Designing a minibinder against glutaredoxin

The starting design is a largely helical minibinder of 93 residues, and the prediction cannot place it on its target, glutaredoxin, with any certainty.

Target sequence: MDTQQRIKQIVDENQVVLFMKGNAQFPMCGFSGRAVQVLKACGVDQFKTVNVLEDDEIRQGIKEFSNWPTIPQLYVKGEFVGGSDIMMEMYQSGELQQLFAAA

Starting binder sequence: SMEELIKRIIELLEMMEEKLGKDPEDREDFERLIERFREALENPEEREEKLRKIFVDQGYFVEIEIEAKDGNEEELLGKLLERAEEYLKEILR

Every structure and effect described here comes from computer prediction, and none has been confirmed by experiment. Each mutant is made by editing the best binder so far, called the reference, and is compared with it. The starting design is the first reference.

1. What happens on changing tyrosine 60 to glutamate and alanine 84 to glycine? Prediction: The pair is expected to hurt. Neither design has a reliable placement, so contacts cannot explain why. Losing an aromatic ring from the loop at position 60 could matter, as could a flexible glycine in helix 5. The starting design remains the reference.

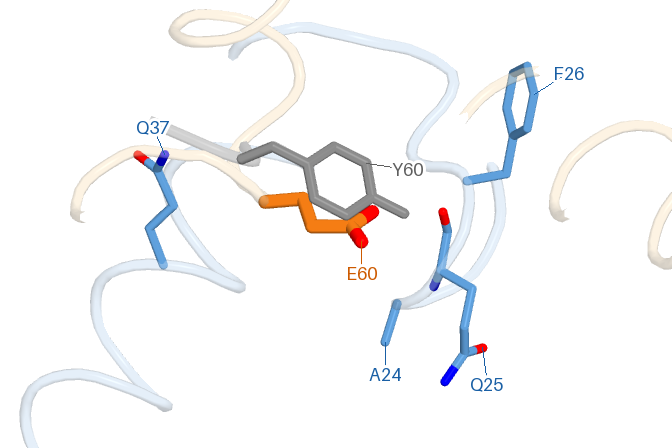
Tyrosine 60 to glutamate, with the old side chain in gray, the new one in orange, and target Ala24, Gln25, Phe26 and Gln37 in blue. Only one of the repeated predictions is pictured each time, with dashes for its possible hydrogen bonds; the text follows the consensus of the predictions, so the two can differ.

2. What is the effect of glutamate 25 to glutamine, in helix 2? Prediction: Predicted binding is about the same. The edit removes a negative charge while preserving size, and the binder still finds no definite position on the target. It is not kept.

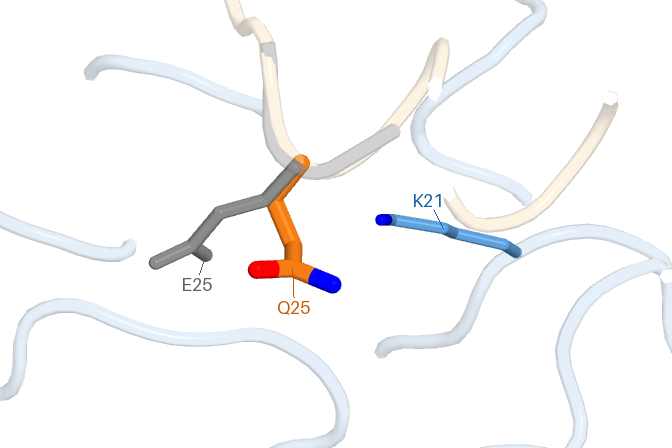
Glutamate 25 to glutamine near target Lys21, with the old binder laid onto the new pose.

3. How does the binder fare with aspartate 57 to glutamate and tyrosine 87 to phenylalanine? Prediction: It comes out far ahead in the prediction, and both edits enter the reference. The binder now has a defined position, with Phe87 in helix 5 resting against target Gly22, Asn23, Phe26 and Met28. Glu57, in helix 3, only grazes target Gly30. A ring without a hydroxyl plausibly suits this largely nonpolar loop patch, although the two edits are not tested separately.

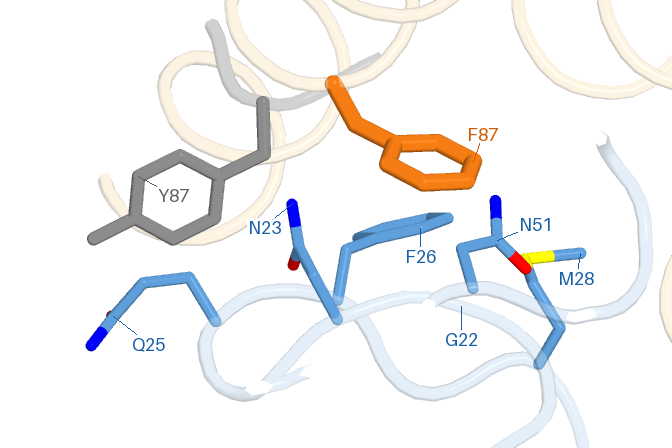
Tyrosine 87 to phenylalanine among target Gly22, Asn23, Gln25, Phe26, Met28 and Asn51.

4. What follows from leucine 20 to glycine together with leucine 80 to methionine? Prediction: Predicted binding is much weaker, and the reference stands. Leu20 in helix 1 lies against target Leu53 and Glu54, and Leu80 in helix 5 against target Phe26, but the mutant can no longer be placed reliably. Glycine removes a hydrophobic side chain and may loosen the helix, while methionine may fit less snugly. Either could be responsible.

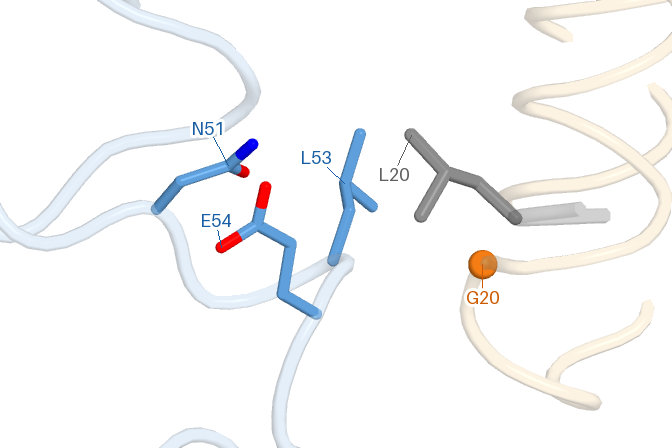
Leucine 20 to glycine beside target Asn51, Leu53 and Glu54.

5. How do aspartate 29 to glutamate and valine 62 to methionine affect the design? Prediction: This mutant is a better predicted binder and becomes the reference. Position 29, in helix 2, forms a salt bridge with target Lys21 both before and after. In the binder's loop, Val62 sits against target Gln37, which Met62 only brushes. These contacts do not explain the gain, and neither edit can be credited alone.

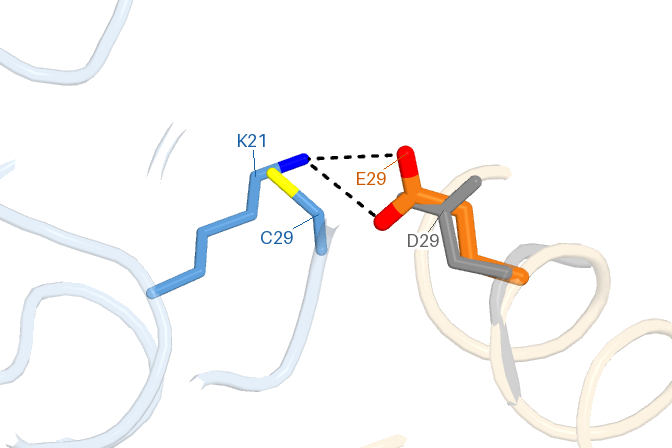
Aspartate 29 to glutamate near target Lys21 and Cys29.

6. What results from glutamine 58 to methionine with phenylalanine 87 to leucine? Prediction: The mutant is far inferior by the score and is discarded. In helix 3, Met58 settles against target Met28 and Cys29, which Gln58 only skims, and binder Met62 gains contact with target Gln37. Leu87, however, no longer reaches target Gly22. The smaller side chain may fill the loop patch poorly, at a cost the added contacts cannot offset.

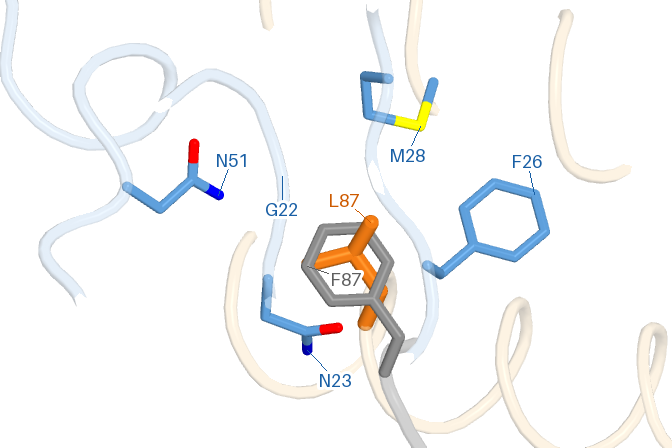
Phenylalanine 87 to leucine among target Gly22, Asn23, Phe26, Met28 and Asn51.

7. What does glutamate 29 to leucine do? Prediction: The mutant comes out about level in the prediction, so Glu29 stays. Leu29 gives up the salt bridge and instead leans on target Lys21. Binder Asp26 also loses its bridge to that lysine, while binder Glu25 gains bridges to target Lys21 and Arg59. The acidic residues of helix 2 seem able to cover for one another.

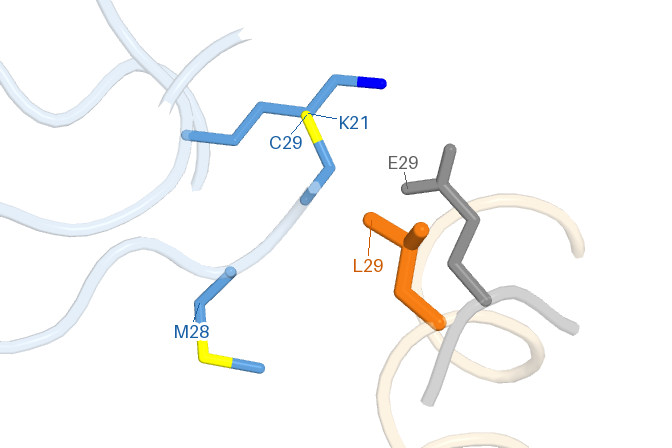
Glutamate 29 to leucine near target Lys21, Met28 and Cys29.

8. How does helix 5 respond to arginine 83 to tryptophan and isoleucine 91 to arginine? Prediction: These edits are expected to hurt greatly, and neither is kept. Trp83 lies against target Gln25, as Arg83 does. Arg91 replaces isoleucine's packing against target Glu54 with a salt bridge. Meanwhile, binder Phe87 loses target Gly22 and Asn23, and binder Leu20 trades target Glu54 for Met28. The new charge pair may come at the price of disturbed packing nearby.

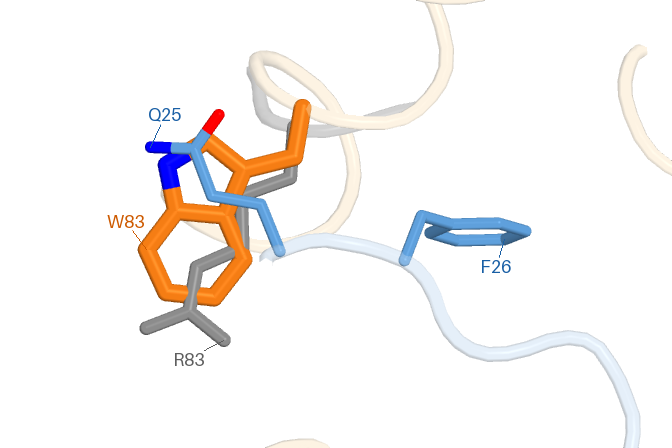
Arginine 83 to tryptophan beside target Gln25 and Phe26.

9. What is the outcome of methionine 16 to isoleucine, in helix 1? Prediction: Predicted binding is stronger, and Ile16 joins the reference. Both side chains touch target Phe26 and Met28, so no new partner accounts for the gain. Isoleucine is branched and less flexible than methionine, and it may offer these hydrophobic residues a firmer surface.

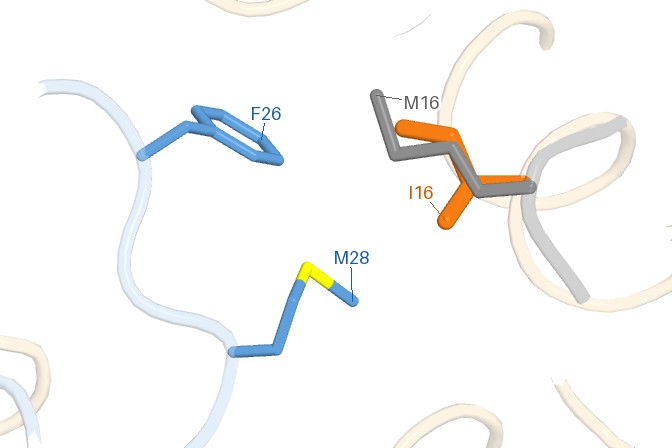
Methionine 16 to isoleucine beside target Phe26 and Met28.

10. What happens with glutamate 29 to aspartate and phenylalanine 87 to leucine? Prediction: This is a much poorer predicted binder, and the reference is unchanged. The shorter Asp29 loses the salt bridge to target Lys21 and the contact with Cys29. Leu87 keeps target Phe26 and Met28 but loses Gly22 and Asn23. Binder Ile16 and Phe30 also lose hydrophobic contacts, although binder Arg83 gains target Phe26 and a hydrogen bond to the Gln25 backbone. The disturbance appears to spread beyond the edited sites.

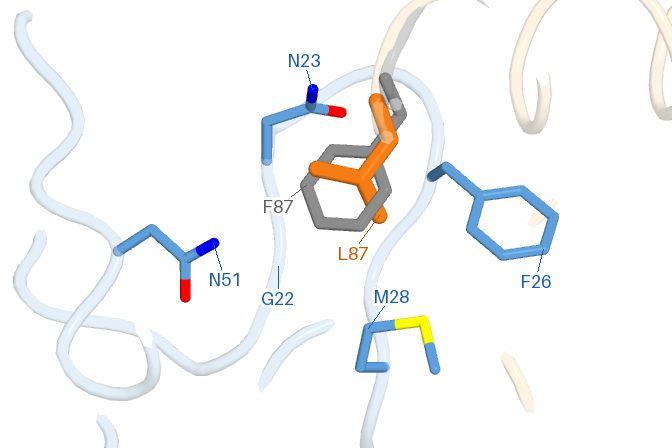
Phenylalanine 87 to leucine, shown with target Gly22, Asn23, Phe26, Met28 and Asn51.

11. What comes of pairing phenylalanine 30 to leucine with phenylalanine 87 to leucine? Prediction: The mutant falls far behind in the prediction and is dropped. In helix 2, Phe30 spans target Met28 and Leu53, whereas Leu30 reaches only Met28. Leu87 retains the ring's partners this time. Binder Leu13 and Asp23 gain contacts, but Ile16 loses target Phe26, and Leu20 and Ile91 lose target Glu54. The aromatic rings may provide a fit that leucine cannot match even when it touches the same residues.

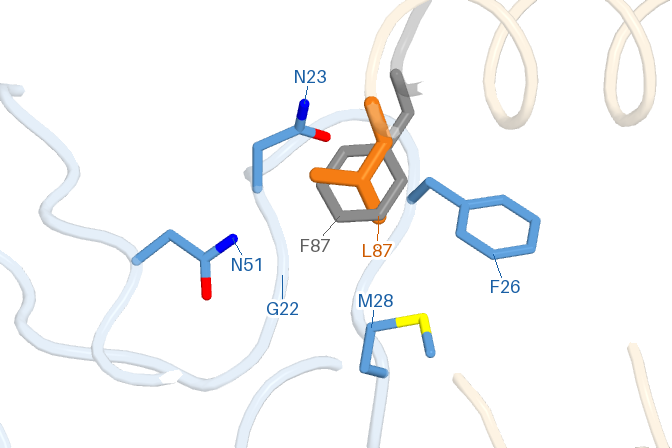
Phenylalanine 87 to leucine near target Gly22, Asn23, Phe26, Met28 and Asn51.

12. How does a mutant with glutamate 57 to glutamine and arginine 83 to isoleucine compare? Prediction: It is inferior by the score, so both edits are left behind. Position 57 has only a glancing contact with target Gly30 either way. Ile83 keeps target Gln25 and adds Phe26, but binder Ile16 loses target Met28 and binder Phe30 loses target Leu53. The local gain may be outweighed by looser packing elsewhere, or the lost charges may matter.

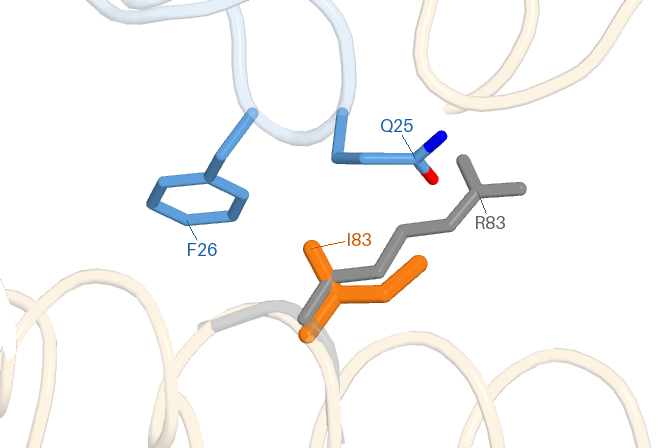
Arginine 83 to isoleucine beside target Gln25 and Phe26.

13. What is the effect of glutamate 57 to arginine with phenylalanine 87 to tyrosine? Prediction: Predicted binding is far weaker, and the reference holds. Arg57 reverses the charge but still only grazes target Gly30. Tyr87 gains a hydrogen bond to target Asn51 and loses Asn23, while binder Ile16 parts from target Phe26 and Met28. Accommodating the hydroxyl may shift the binder, though the charge reversal could also contribute.

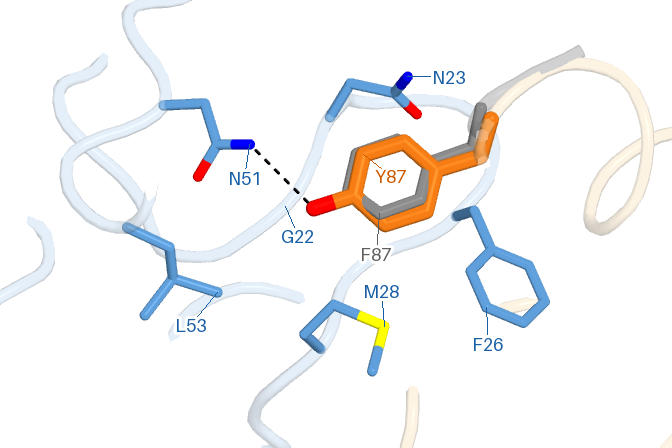
Phenylalanine 87 to tyrosine among target Gly22, Asn23, Phe26, Met28, Asn51 and Leu53.

14. What does isoleucine 91 to histidine do? Prediction: The edit is expected to hurt and is not adopted. His91 stays against target Glu54 and adds a hydrogen bond to it, and binder Arg83 gains one to the backbone of target Gln25. Binder Glu90, however, loses its hydrogen bond to target Asn23. The added polar contacts apparently do not replace the fit of isoleucine.

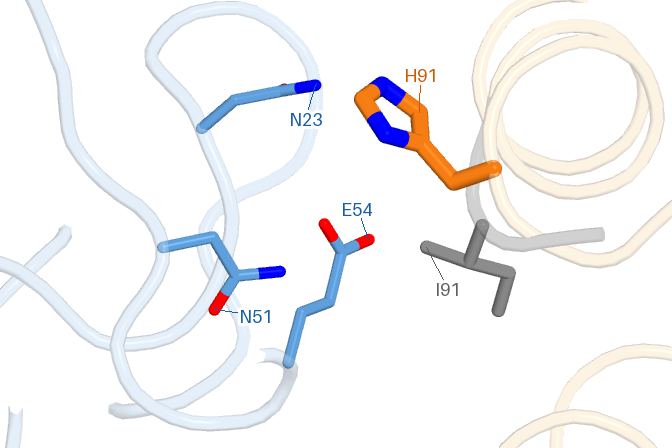
Isoleucine 91 to histidine near target Asn23, Asn51 and Glu54.

15. How does isoleucine 91 to lysine fare? Prediction: It gives a far poorer predicted binder, so Ile91 remains. Lys91 lies against target Glu54 without forming a salt bridge. Binder Phe87 loses target Gly22, and binder Glu90 loses its bond to target Asn23. Together with the histidine and arginine mutants, this suggests that the position suits a compact hydrophobic side chain despite its acidic neighbor.

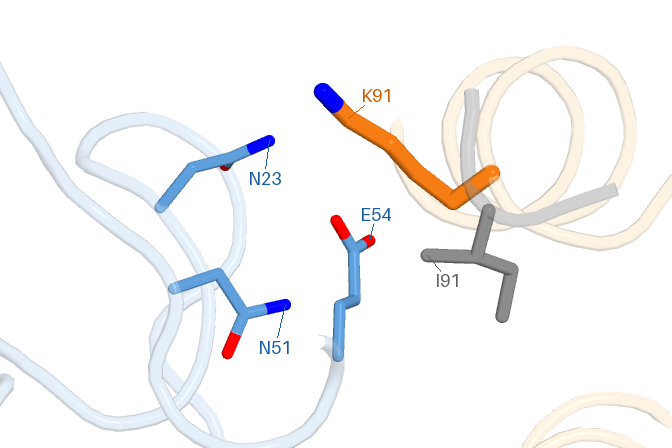
Isoleucine 91 to lysine near target Asn23, Asn51 and Glu54.

16. What follows from phenylalanine 87 to leucine with glutamate 90 to serine? Prediction: The mutant comes out behind in the prediction and is set aside. In helix 5, Ser90 gives up the hydrogen bond to target Asn23 but removes a negative charge close to target Glu54. Leu87 loses target Gly22 and Asn23, and the contacts of binder Ile16, Phe30 and Arg83 change as in mutant 10. The setback is smaller than with the other Leu87 mutants, perhaps because charge repulsion is relieved, but serine is never tested alone.

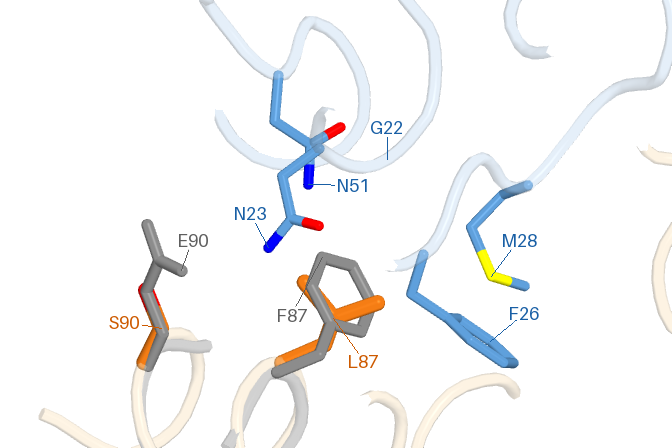
Phenylalanine 87 to leucine and glutamate 90 to serine, with target Gly22, Asn23, Phe26, Met28 and Asn51.

17. What results from methionine 62 to valine with phenylalanine 87 to tyrosine? Prediction: The pair is expected to hurt badly and is not kept. In the current reference, Met62 makes a backbone hydrogen bond with target Gln37 and rests on Lys40, whereas Val62 simply sits against Gln37. Tyr87 again exchanges target Asn23 for a hydrogen bond to Asn51. Tyrosine is the feature shared with mutant 13, which makes it the likelier cause without isolating it.

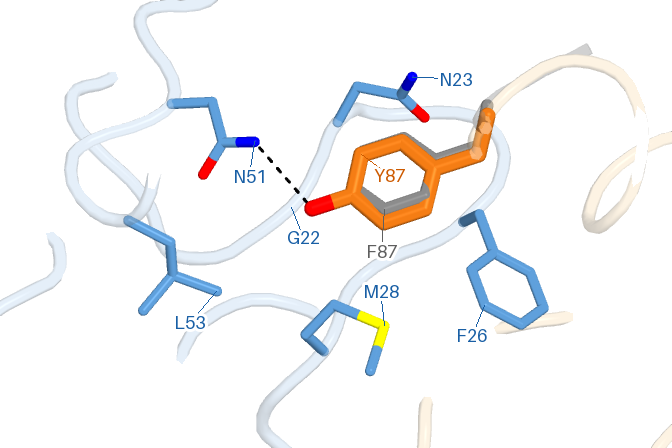
Phenylalanine 87 to tyrosine, shown with target Gly22, Asn23, Phe26, Met28, Asn51 and Leu53.

The best design overall is mutant 9. It carries methionine 16 to isoleucine, aspartate 29 to glutamate, aspartate 57 to glutamate, valine 62 to methionine and tyrosine 87 to phenylalanine. It is a far better predicted binder than the starting design, and its interface is modelled with confidence.

Final binder sequence: SMEELIKRIIELLEMIEEKLGKDPEDREEFERLIERFREALENPEEREEKLRKIFVEQGYFMEIEIEAKDGNEEELLGKLLERAEEFLKEILR

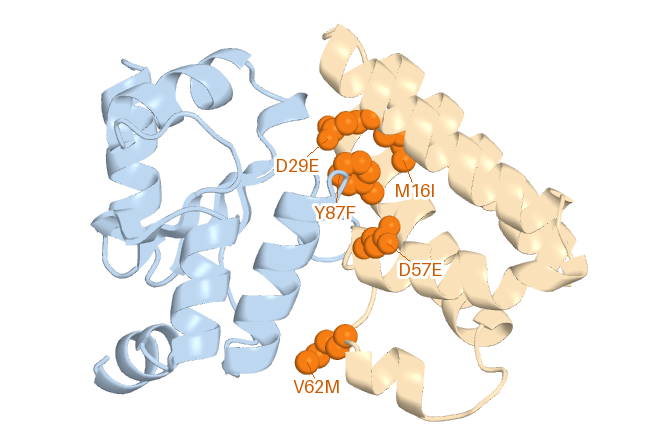
The whole final complex, with the target in pale blue, the binder in pale orange, and side chains that differ from the start as orange spheres.

The predictions favor a binder that surrounds the target's loop residues Phe26 and Met28 with hydrophobic side chains. Binder Phe87 touches both, along with target Gly22 and Asn23. Every mutant that replaces it with leucine or tyrosine falls behind, though always in company with another edit. Binder Ile16 covers the same hydrophobic pair and is favored over methionine. Binder Leu13, Tyr60, Leu80 and Ala84 complete the surface around target Phe26, while binder Phe30, Leu20 and Ile91 extend the packing to the target helix bearing Leu53 and Glu54.

Around this core, the favored design sets the acidic residues of helix 2 against target Lys21 and Arg59, although the salt bridge from position 29 appears dispensable. Binder Gly59 and Met62 make backbone hydrogen bonds with target Gln37, binder Glu90 bonds to target Asn23, and binder Arg83 rests on target Gln25.

The predictions argue against polar or positive side chains at binder position 91, against a smaller or hydroxyl-bearing one at 87 and, less certainly, against shrinking those at 20 and 30. They favor preserving the close hydrophobic fit over adding a hydrogen bond or salt bridge that disturbs it.